Engineer: The target is bacterial 7,8-dihydroneopterin aldolase: MGQDKIILAGLEFYGFHGNHPAEQQLGQPFIVDLELYLDLEPAGRTDALEATVNYGQVYRLVQEIVTGRPYKLLEALAAAISDGILAGFPVDEVLVRVKKPRAPLPGSFDYAAVEIRRRRKE

The starting minibinder is: RIIDLNDKGSIDVDELLEGAKEKAGGDEDEVEEIEDAYEKIIRYPGSKKKLEDYFRSILRYLKKREGDDDSIYSFDKAVELFLWYIELFKNV

The two are predicted to dock like this:
Amino acid sequence: MGQDKIILAGLEFYGFHGNHPAEQQLGQPFIVDLELYLDLEPAGRTDALEATVNYGQVYRLVQEIVTGRPYKLLEALAAAISDGILAGFPVDEVLVRVKKPRAPLPGSFDYAAVEIRRRRKE
Amino acid sequence: RIIDLNDKGSIDVDELLEGAKEKAGGDEDEVEEIEDAYEKIIRYPGSKKKLEDYFRSILRYLKKREGDDDSIYSFDKAVELFLWYIELFKNV
């Protein structure tokens, strides 16, 4: 598997994901980072849009998932995003990181997050 | 009583705390739970301001969802949302 990737970072949406009833009532921001792994040599060689992935369409898919039905676990939200990307786009592997900058933890921190990596099986 | 979302000083979490304690009335166990959770939130430097900023963003988001274009929010409703936020820290 090559190291070529498309990166979308800092995709922010407001959602109601969480296991605690108060999270489900109040909502909070979620930030999604993506790495989409595919061979970028053909797109670089041909300058043809069909040889790459339309990251505008990826953005809309992630927006639809994060602002859609709520999930209790960040792991489930991240899995739904990875499954949607792998099903809808010709990528070999995706890394998905979902951040909760307002996670209900005492103290000072930047965020809590779940990061998963999934490969297309067939 | 009202909160003006365009006035940075109009959201005061100490006042929201007092409103929450008034809603608990004479239930001393509930008042103590509210106070204990609040202490967990604000004991770190800057955390009170971060909470006030976060609450302003929640209220702005809710008004946008309702199609409301003014900056005025009910203090009593803000206290209700504050109590939901406090719930997050009662067992942390």

All structures and outcomes here are computed predictions, not measurements.

Does the binder swap set Tyr54Arg/Glu87Gln/Phe89Val favour or disfavour binding?

Analyst: It disfavours predicted binding. In the parent, the best design so far, Tyr54 hydrogen-bonds to the target's Gly27 backbone and touches its Arg102, Glu87's backbone bonds to target His20, and Phe89 covers target Pro104 and Leu105. The variant cannot be placed reliably, and no single swap can be blamed.

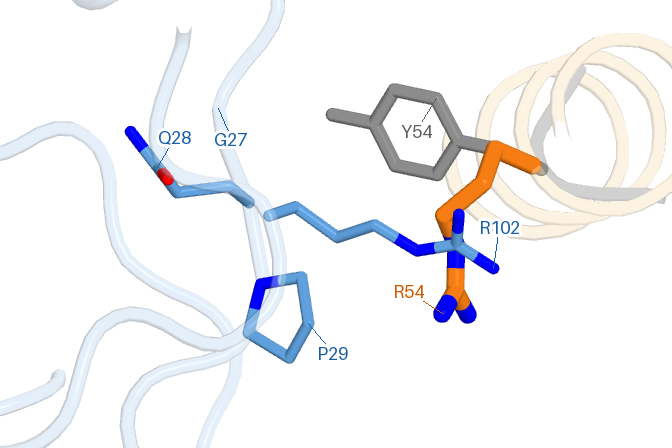
Tyr54Arg overlaid on the parent's pose, with the old side chain gray, the new orange, and target Gly27, Gln28, Pro29 and Arg102 blue. Throughout, dashed lines are the polar contacts of just the one model drawn; the text follows the consensus of the predictions, so the two can differ.

Engineer: Is Lys50Ser/Phe89Ala a stronger or weaker binder than the parent?

Analyst: Weaker, as modelled, with an uncertain pose. Lys50 only grazes target Arg102 and Ser108, so losing the Phe89 ring seems the likelier cause, though neither swap is isolated.

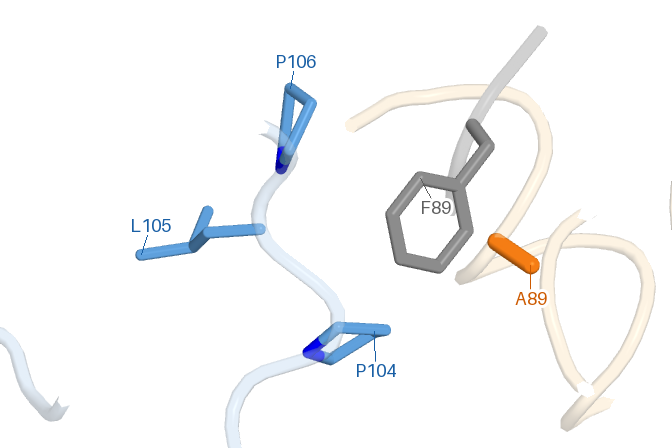
Phe89Ala beside target Pro104, Leu105 and Pro106.

Engineer: Trp84Ser: good idea or bad?

Analyst: Bad; predicted binding drops. Trp84, on helix 4, lies against target Pro21, Ala22, Gln25 and Leu26. Serine is probably too small and polar to cover that patch, and no dependable pose emerges.

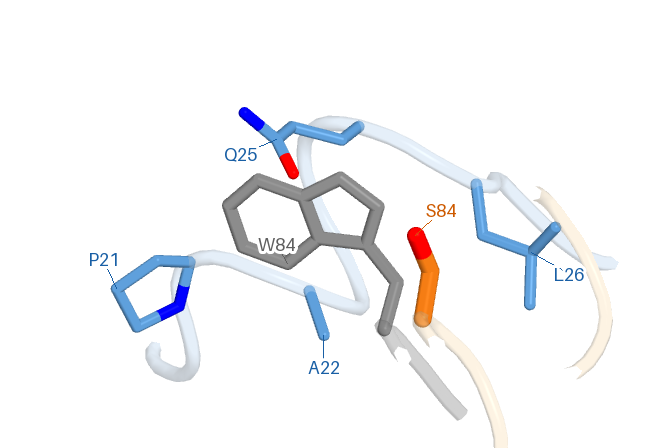
Trp84Ser beside target Pro21, Ala22, Gln25 and Leu26.

Engineer: Would Trp84Asn be worth keeping?

Analyst: No, computed binding declines, and placement is again unclear. Asparagine is larger than serine but still polar, suggesting this patch needs a hydrophobic partner.

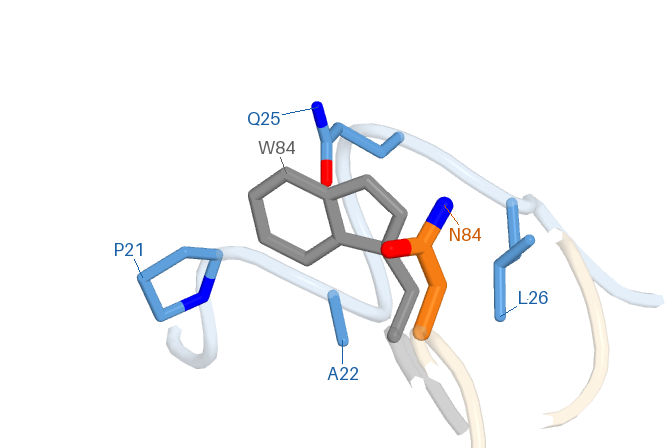
Trp84Asn beside target Pro21, Ala22, Gln25 and Leu26.

Engineer: True or false: Lys50Gln/Tyr85Phe/Leu88Phe would outperform the parent.

Analyst: False, it is expected to underperform. On helix 4, Tyr85 meets target Leu26, and Leu88 meets target His20, Ala22 and Pro104. Losing a hydroxyl or adding bulk might disturb that fit, but without a trustworthy pose the cause stays open.

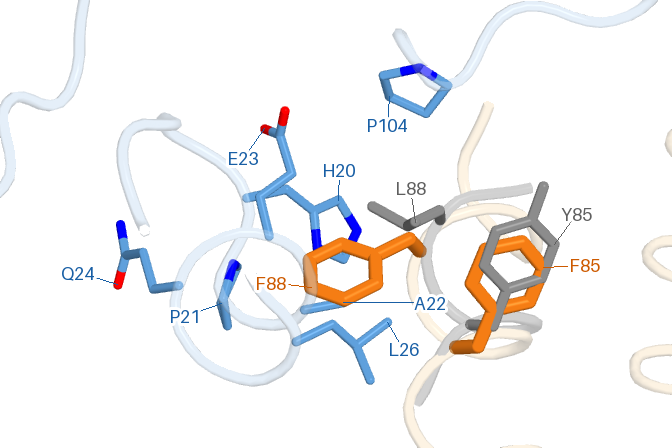
Tyr85Phe/Leu88Phe overlaid on the parent's pose, near target His20, Ala22, Leu26 and Pro104.

Engineer: Is Ile58Trp/Glu87Gln deleterious to binding?

Analyst: Yes, in the prediction. Ile58, on helix 3, just brushes target Tyr14, and tryptophan may crowd that spot. The variant has no settled position, however, and Glu87Gln could contribute.

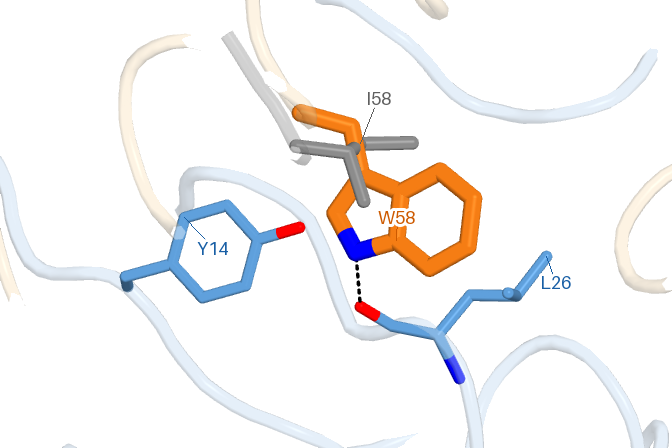
Ile58Trp beside target Tyr14 and Leu26.

Engineer: Does Phe89Val alone favour or disfavour binding?

Analyst: Neither, as predicted, so the parent stays. Valine leaves target Pro104 and Leu105 and skims Ala22. The binder shifts, losing some contacts while bringing Tyr54 onto target Pro104 and Ser57 onto target Pro29, which may compensate.

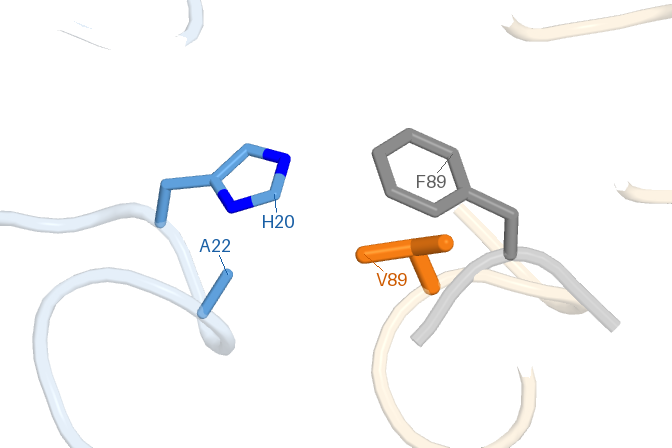
Phe89Val near target His20 and Ala22, with the parent overlaid on the new pose.

Engineer: Is Tyr61His/Leu88Ile stronger or weaker?

Analyst: Stronger, by prediction, and it becomes the parent. On helix 3, His61 keeps tyrosine's contact with target Tyr14 but gives up target Phe16, which binder Leu62 now meets. Ile88 retains leucine's partners. This trial alone cannot divide the credit.

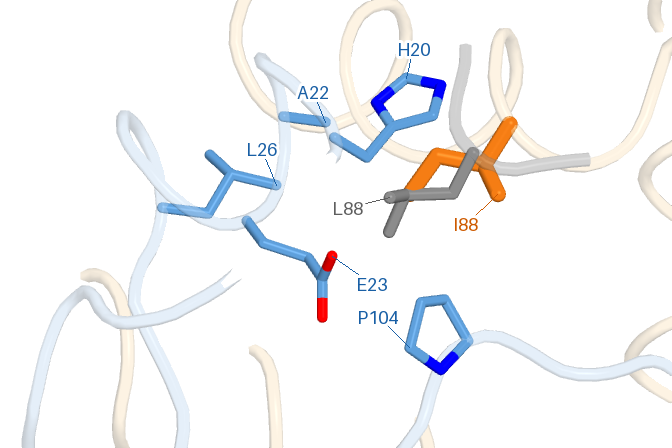
Leu88Ile beside target His20, Ala22 and Pro104.

Engineer: Is Trp84Leu a good idea or a bad one?

Analyst: Good; predicted affinity rises, and it is carried forward. Leucine loses target Pro21 but holds Ala22, Gln25 and Leu26. Given the serine and asparagine results, hydrophobic character seems to matter more here than a large ring.

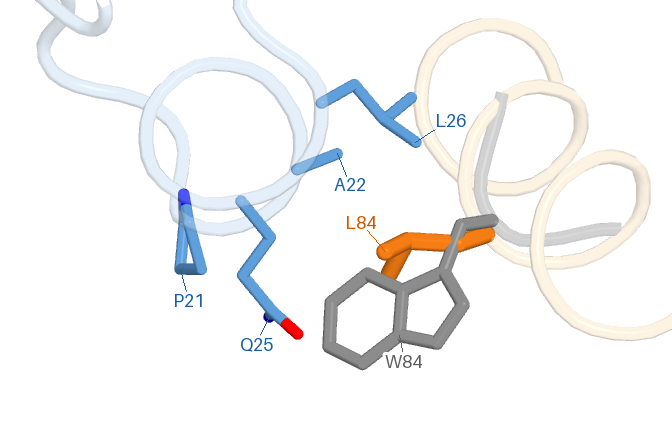
Trp84Leu beside target Pro21, Ala22, Gln25 and Leu26.

Engineer: Would Ile88Leu be worth keeping?

Analyst: Yes, modelled binding improves, so leucine returns to the parent. Both side chains touch target His20, Ala22 and Pro104. Binder Leu62 gains target Leu26, while Tyr54 loses target Gly27 and Gln28, and Phe89 loses target Leu105. Those contacts don't readily explain the gain; leucine may simply suit the helix better. This also hints that His61 drove the earlier paired improvement.

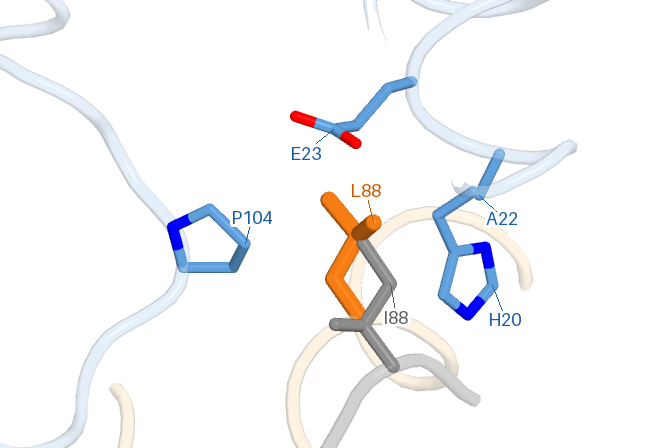
Ile88Leu beside target His20, Ala22, Glu23 and Pro104.

Engineer: True or false: Tyr44Ser would beat the parent.

Analyst: False, they are predicted to tie, and the swap is not kept. Tyr44, on helix 2, rests on target Gly107 and Ser108, while serine finds no lasting partner. The ring's contact with that loop apparently adds little.

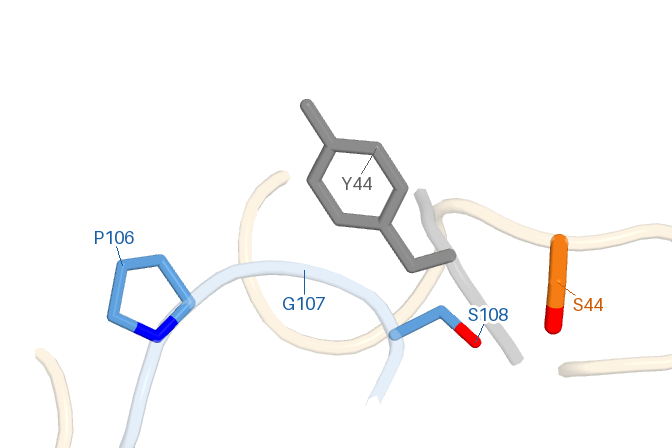
Tyr44Ser beside target Pro106, Gly107 and Ser108.

Engineer: Is Tyr85Lys deleterious?

Analyst: Yes, predicted binding falls sharply. Lysine still reaches target Leu26, but binder Leu62 no longer does, although Tyr54 and Phe89 regain their earlier contacts. A flexible, charged chain is probably a poor substitute for a ring against this hydrophobic residue.

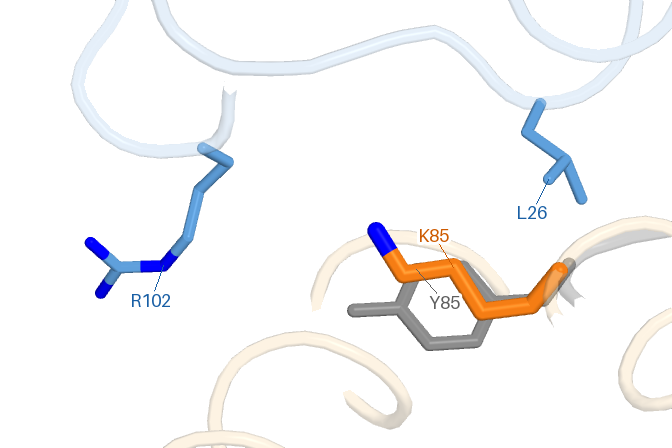
Tyr85Lys beside target Leu26 and Arg102.

Engineer: Does Leu84Glu favour or disfavour binding?

Analyst: It disfavours computed binding. Glutamate keeps target Leu26 but loses Ala22 and Gln25, again suggesting that this stretch of target helix prefers a nonpolar neighbour.

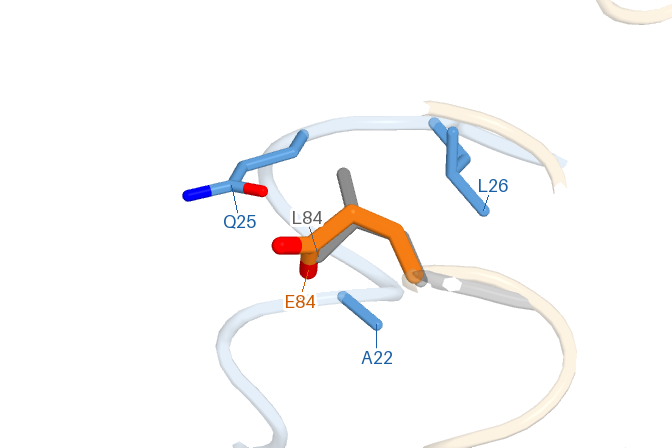
Leu84Glu beside target Ala22, Gln25 and Leu26.

Engineer: Does Pro45Leu make a stronger binder or a weaker one?

Analyst: Neither; predicted binding is equivalent, and the parent stands. Unlike proline, leucine reaches target Arg102. Binder Tyr44 leaves target Gly107 and hydrogen-bonds to the backbone of target Arg102 and Ala103, yet the added contacts bring no clear benefit.

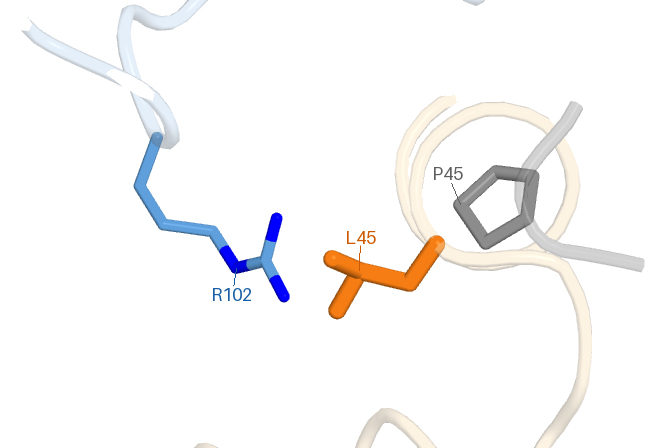
Pro45Leu beside target Arg102.

Engineer: Arg65Asn: good idea or bad?

Analyst: Bad; expected binding drops. Arg65, on helix 3, lies against target Phe16, which asparagine scarcely reaches. The shorter chain likely costs more than Phe89 recovers by touching target Leu105 again.

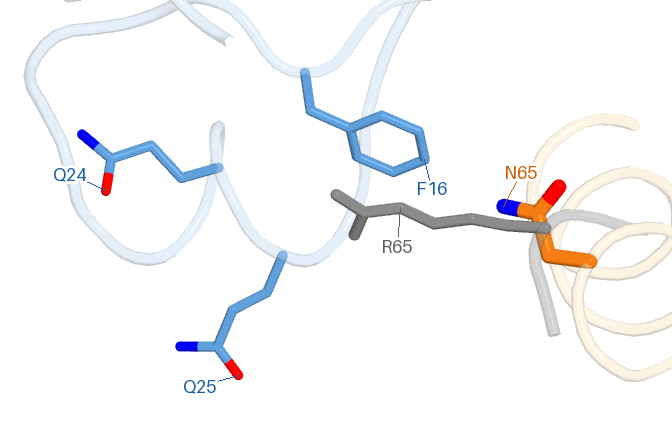
Arg65Asn beside target Phe16, Gln24 and Gln25.

Engineer: Would His61Trp/Arg65Trp be worth adopting?

Analyst: No, modelled binding declines steeply. The tryptophans keep target Tyr14 and Phe16 respectively, and Trp65 adds target Thr67, but binder Leu62 loses target Leu26. The bulky rings may keep helix 3 from seating well, though their effects cannot be separated.

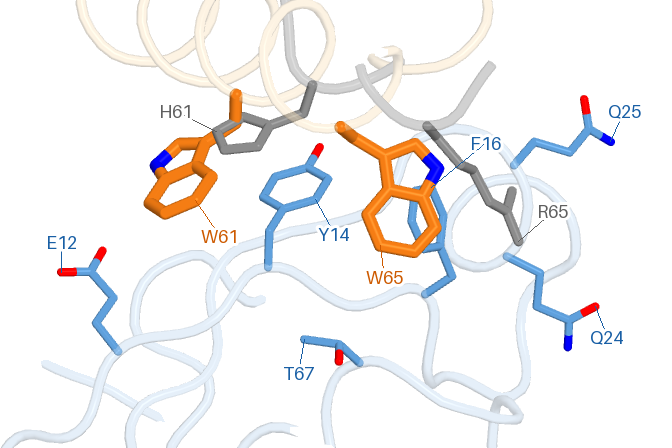
His61Trp/Arg65Trp beside target Tyr14, Phe16 and Thr67.

Engineer: True or false: Tyr44Ser/Pro45Leu/Leu83Ala would outperform the parent.

Analyst: True, in the prediction, and all three are carried forward. Ser44 trades tyrosine's packing for a hydrogen bond to the target's Leu105 backbone, Leu45 meets target Arg102, and Phe89 regains target Leu105. Position 83 has no stable target contact either way. The first two swaps are neutral separately, so they may cooperate, but an indirect effect of Ala83 remains possible.

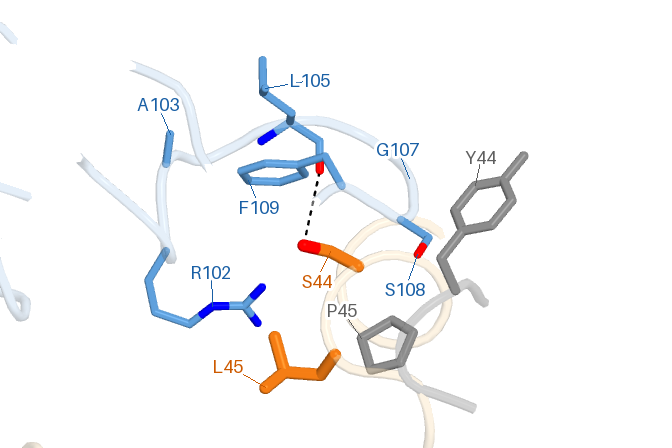
Tyr44Ser/Pro45Leu near target Arg102, Leu105, Gly107 and Ser108, with the parent overlaid on the new pose.

Engineer: Is Phe89Leu deleterious?

Analyst: Yes, severely so, as modelled. Leucine keeps target Leu105 but loses Pro104. The binder shifts, breaking the Ser44 hydrogen bond and parting Leu45 from target Arg102 and Lys40 from target Pro106, though other contacts form. Valine's tie in the starting design suggests that the ring's importance depends on the surrounding interface.

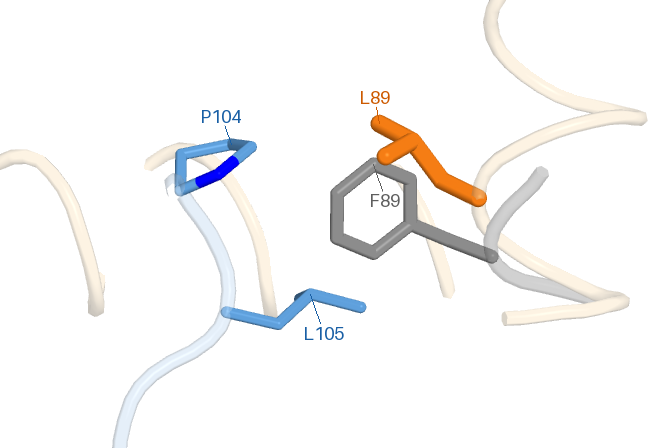
Phe89Leu near target Pro104 and Leu105, with the parent overlaid on the new pose.

Engineer: Does Leu88Phe favour or disfavour binding?

Analyst: It disfavours predicted binding. Phenylalanine keeps leucine's current partners, target His20, Ala22 and Glu23, and adds Pro104, but binder Phe89 loses target Leu105. The larger ring may displace its neighbour.

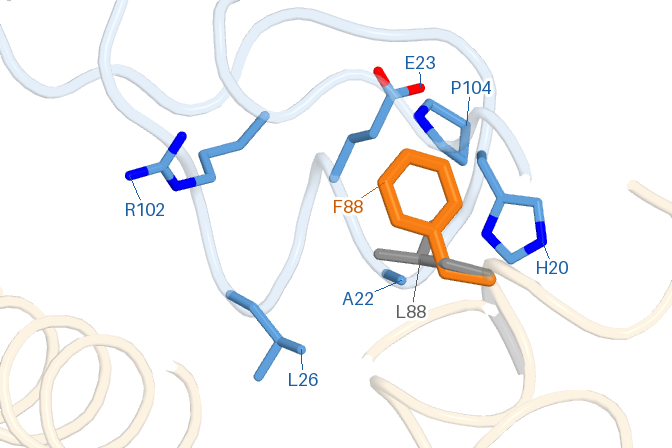
Leu88Phe beside target His20, Ala22, Glu23 and Pro104.

Engineer: Which design is best overall?

Analyst: The one carrying Tyr44Ser/Pro45Leu/Tyr61His/Leu83Ala/Trp84Leu, predicted to bind far better than the start, with a confidently modelled interface: RIIDLNDKGSIDVDELLEGAKEKAGGDEDEVEEIEDAYEKIIRSLGSKKKLEDYFRSILRHLKKREGDDDSIYSFDKAVELFALYIELFKNV

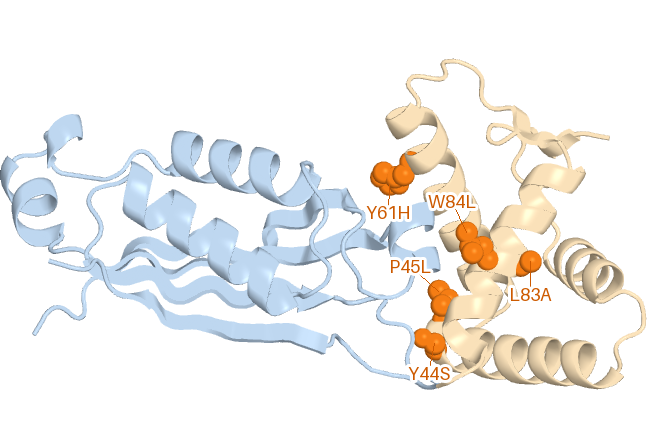
The final complex, with the target pale blue, the binder pale orange and side chains that differ from the start as orange spheres.

Engineer: What does this target want from a binder?

Analyst: The predictions favour hydrophobic cover around target Leu26, supplied by binder Ile58, Leu62, Leu81, Leu84 and Tyr85. Leucine does best among the residues tried at binder positions 84 and 88, both facing target Ala22. On helix 3, they favour a compact ring at 61 against target Tyr14 and a long side chain at 65 against target Phe16, while Tyr54 rests on target Pro29 and Arg102.

Along the target loop from Arg102 to Pro106, they favour phenylalanine at 89, plus a small hydrogen-bonding residue at 44 paired with leucine at 45, a pairing seen only alongside Ala83.

They argue against polar residues at 84, lysine at 85, asparagine at 65, phenylalanine at 88, paired tryptophans at 61 and 65, and shrinking Phe89 in the final interface. Extra contacts alone do not ensure better predicted binding.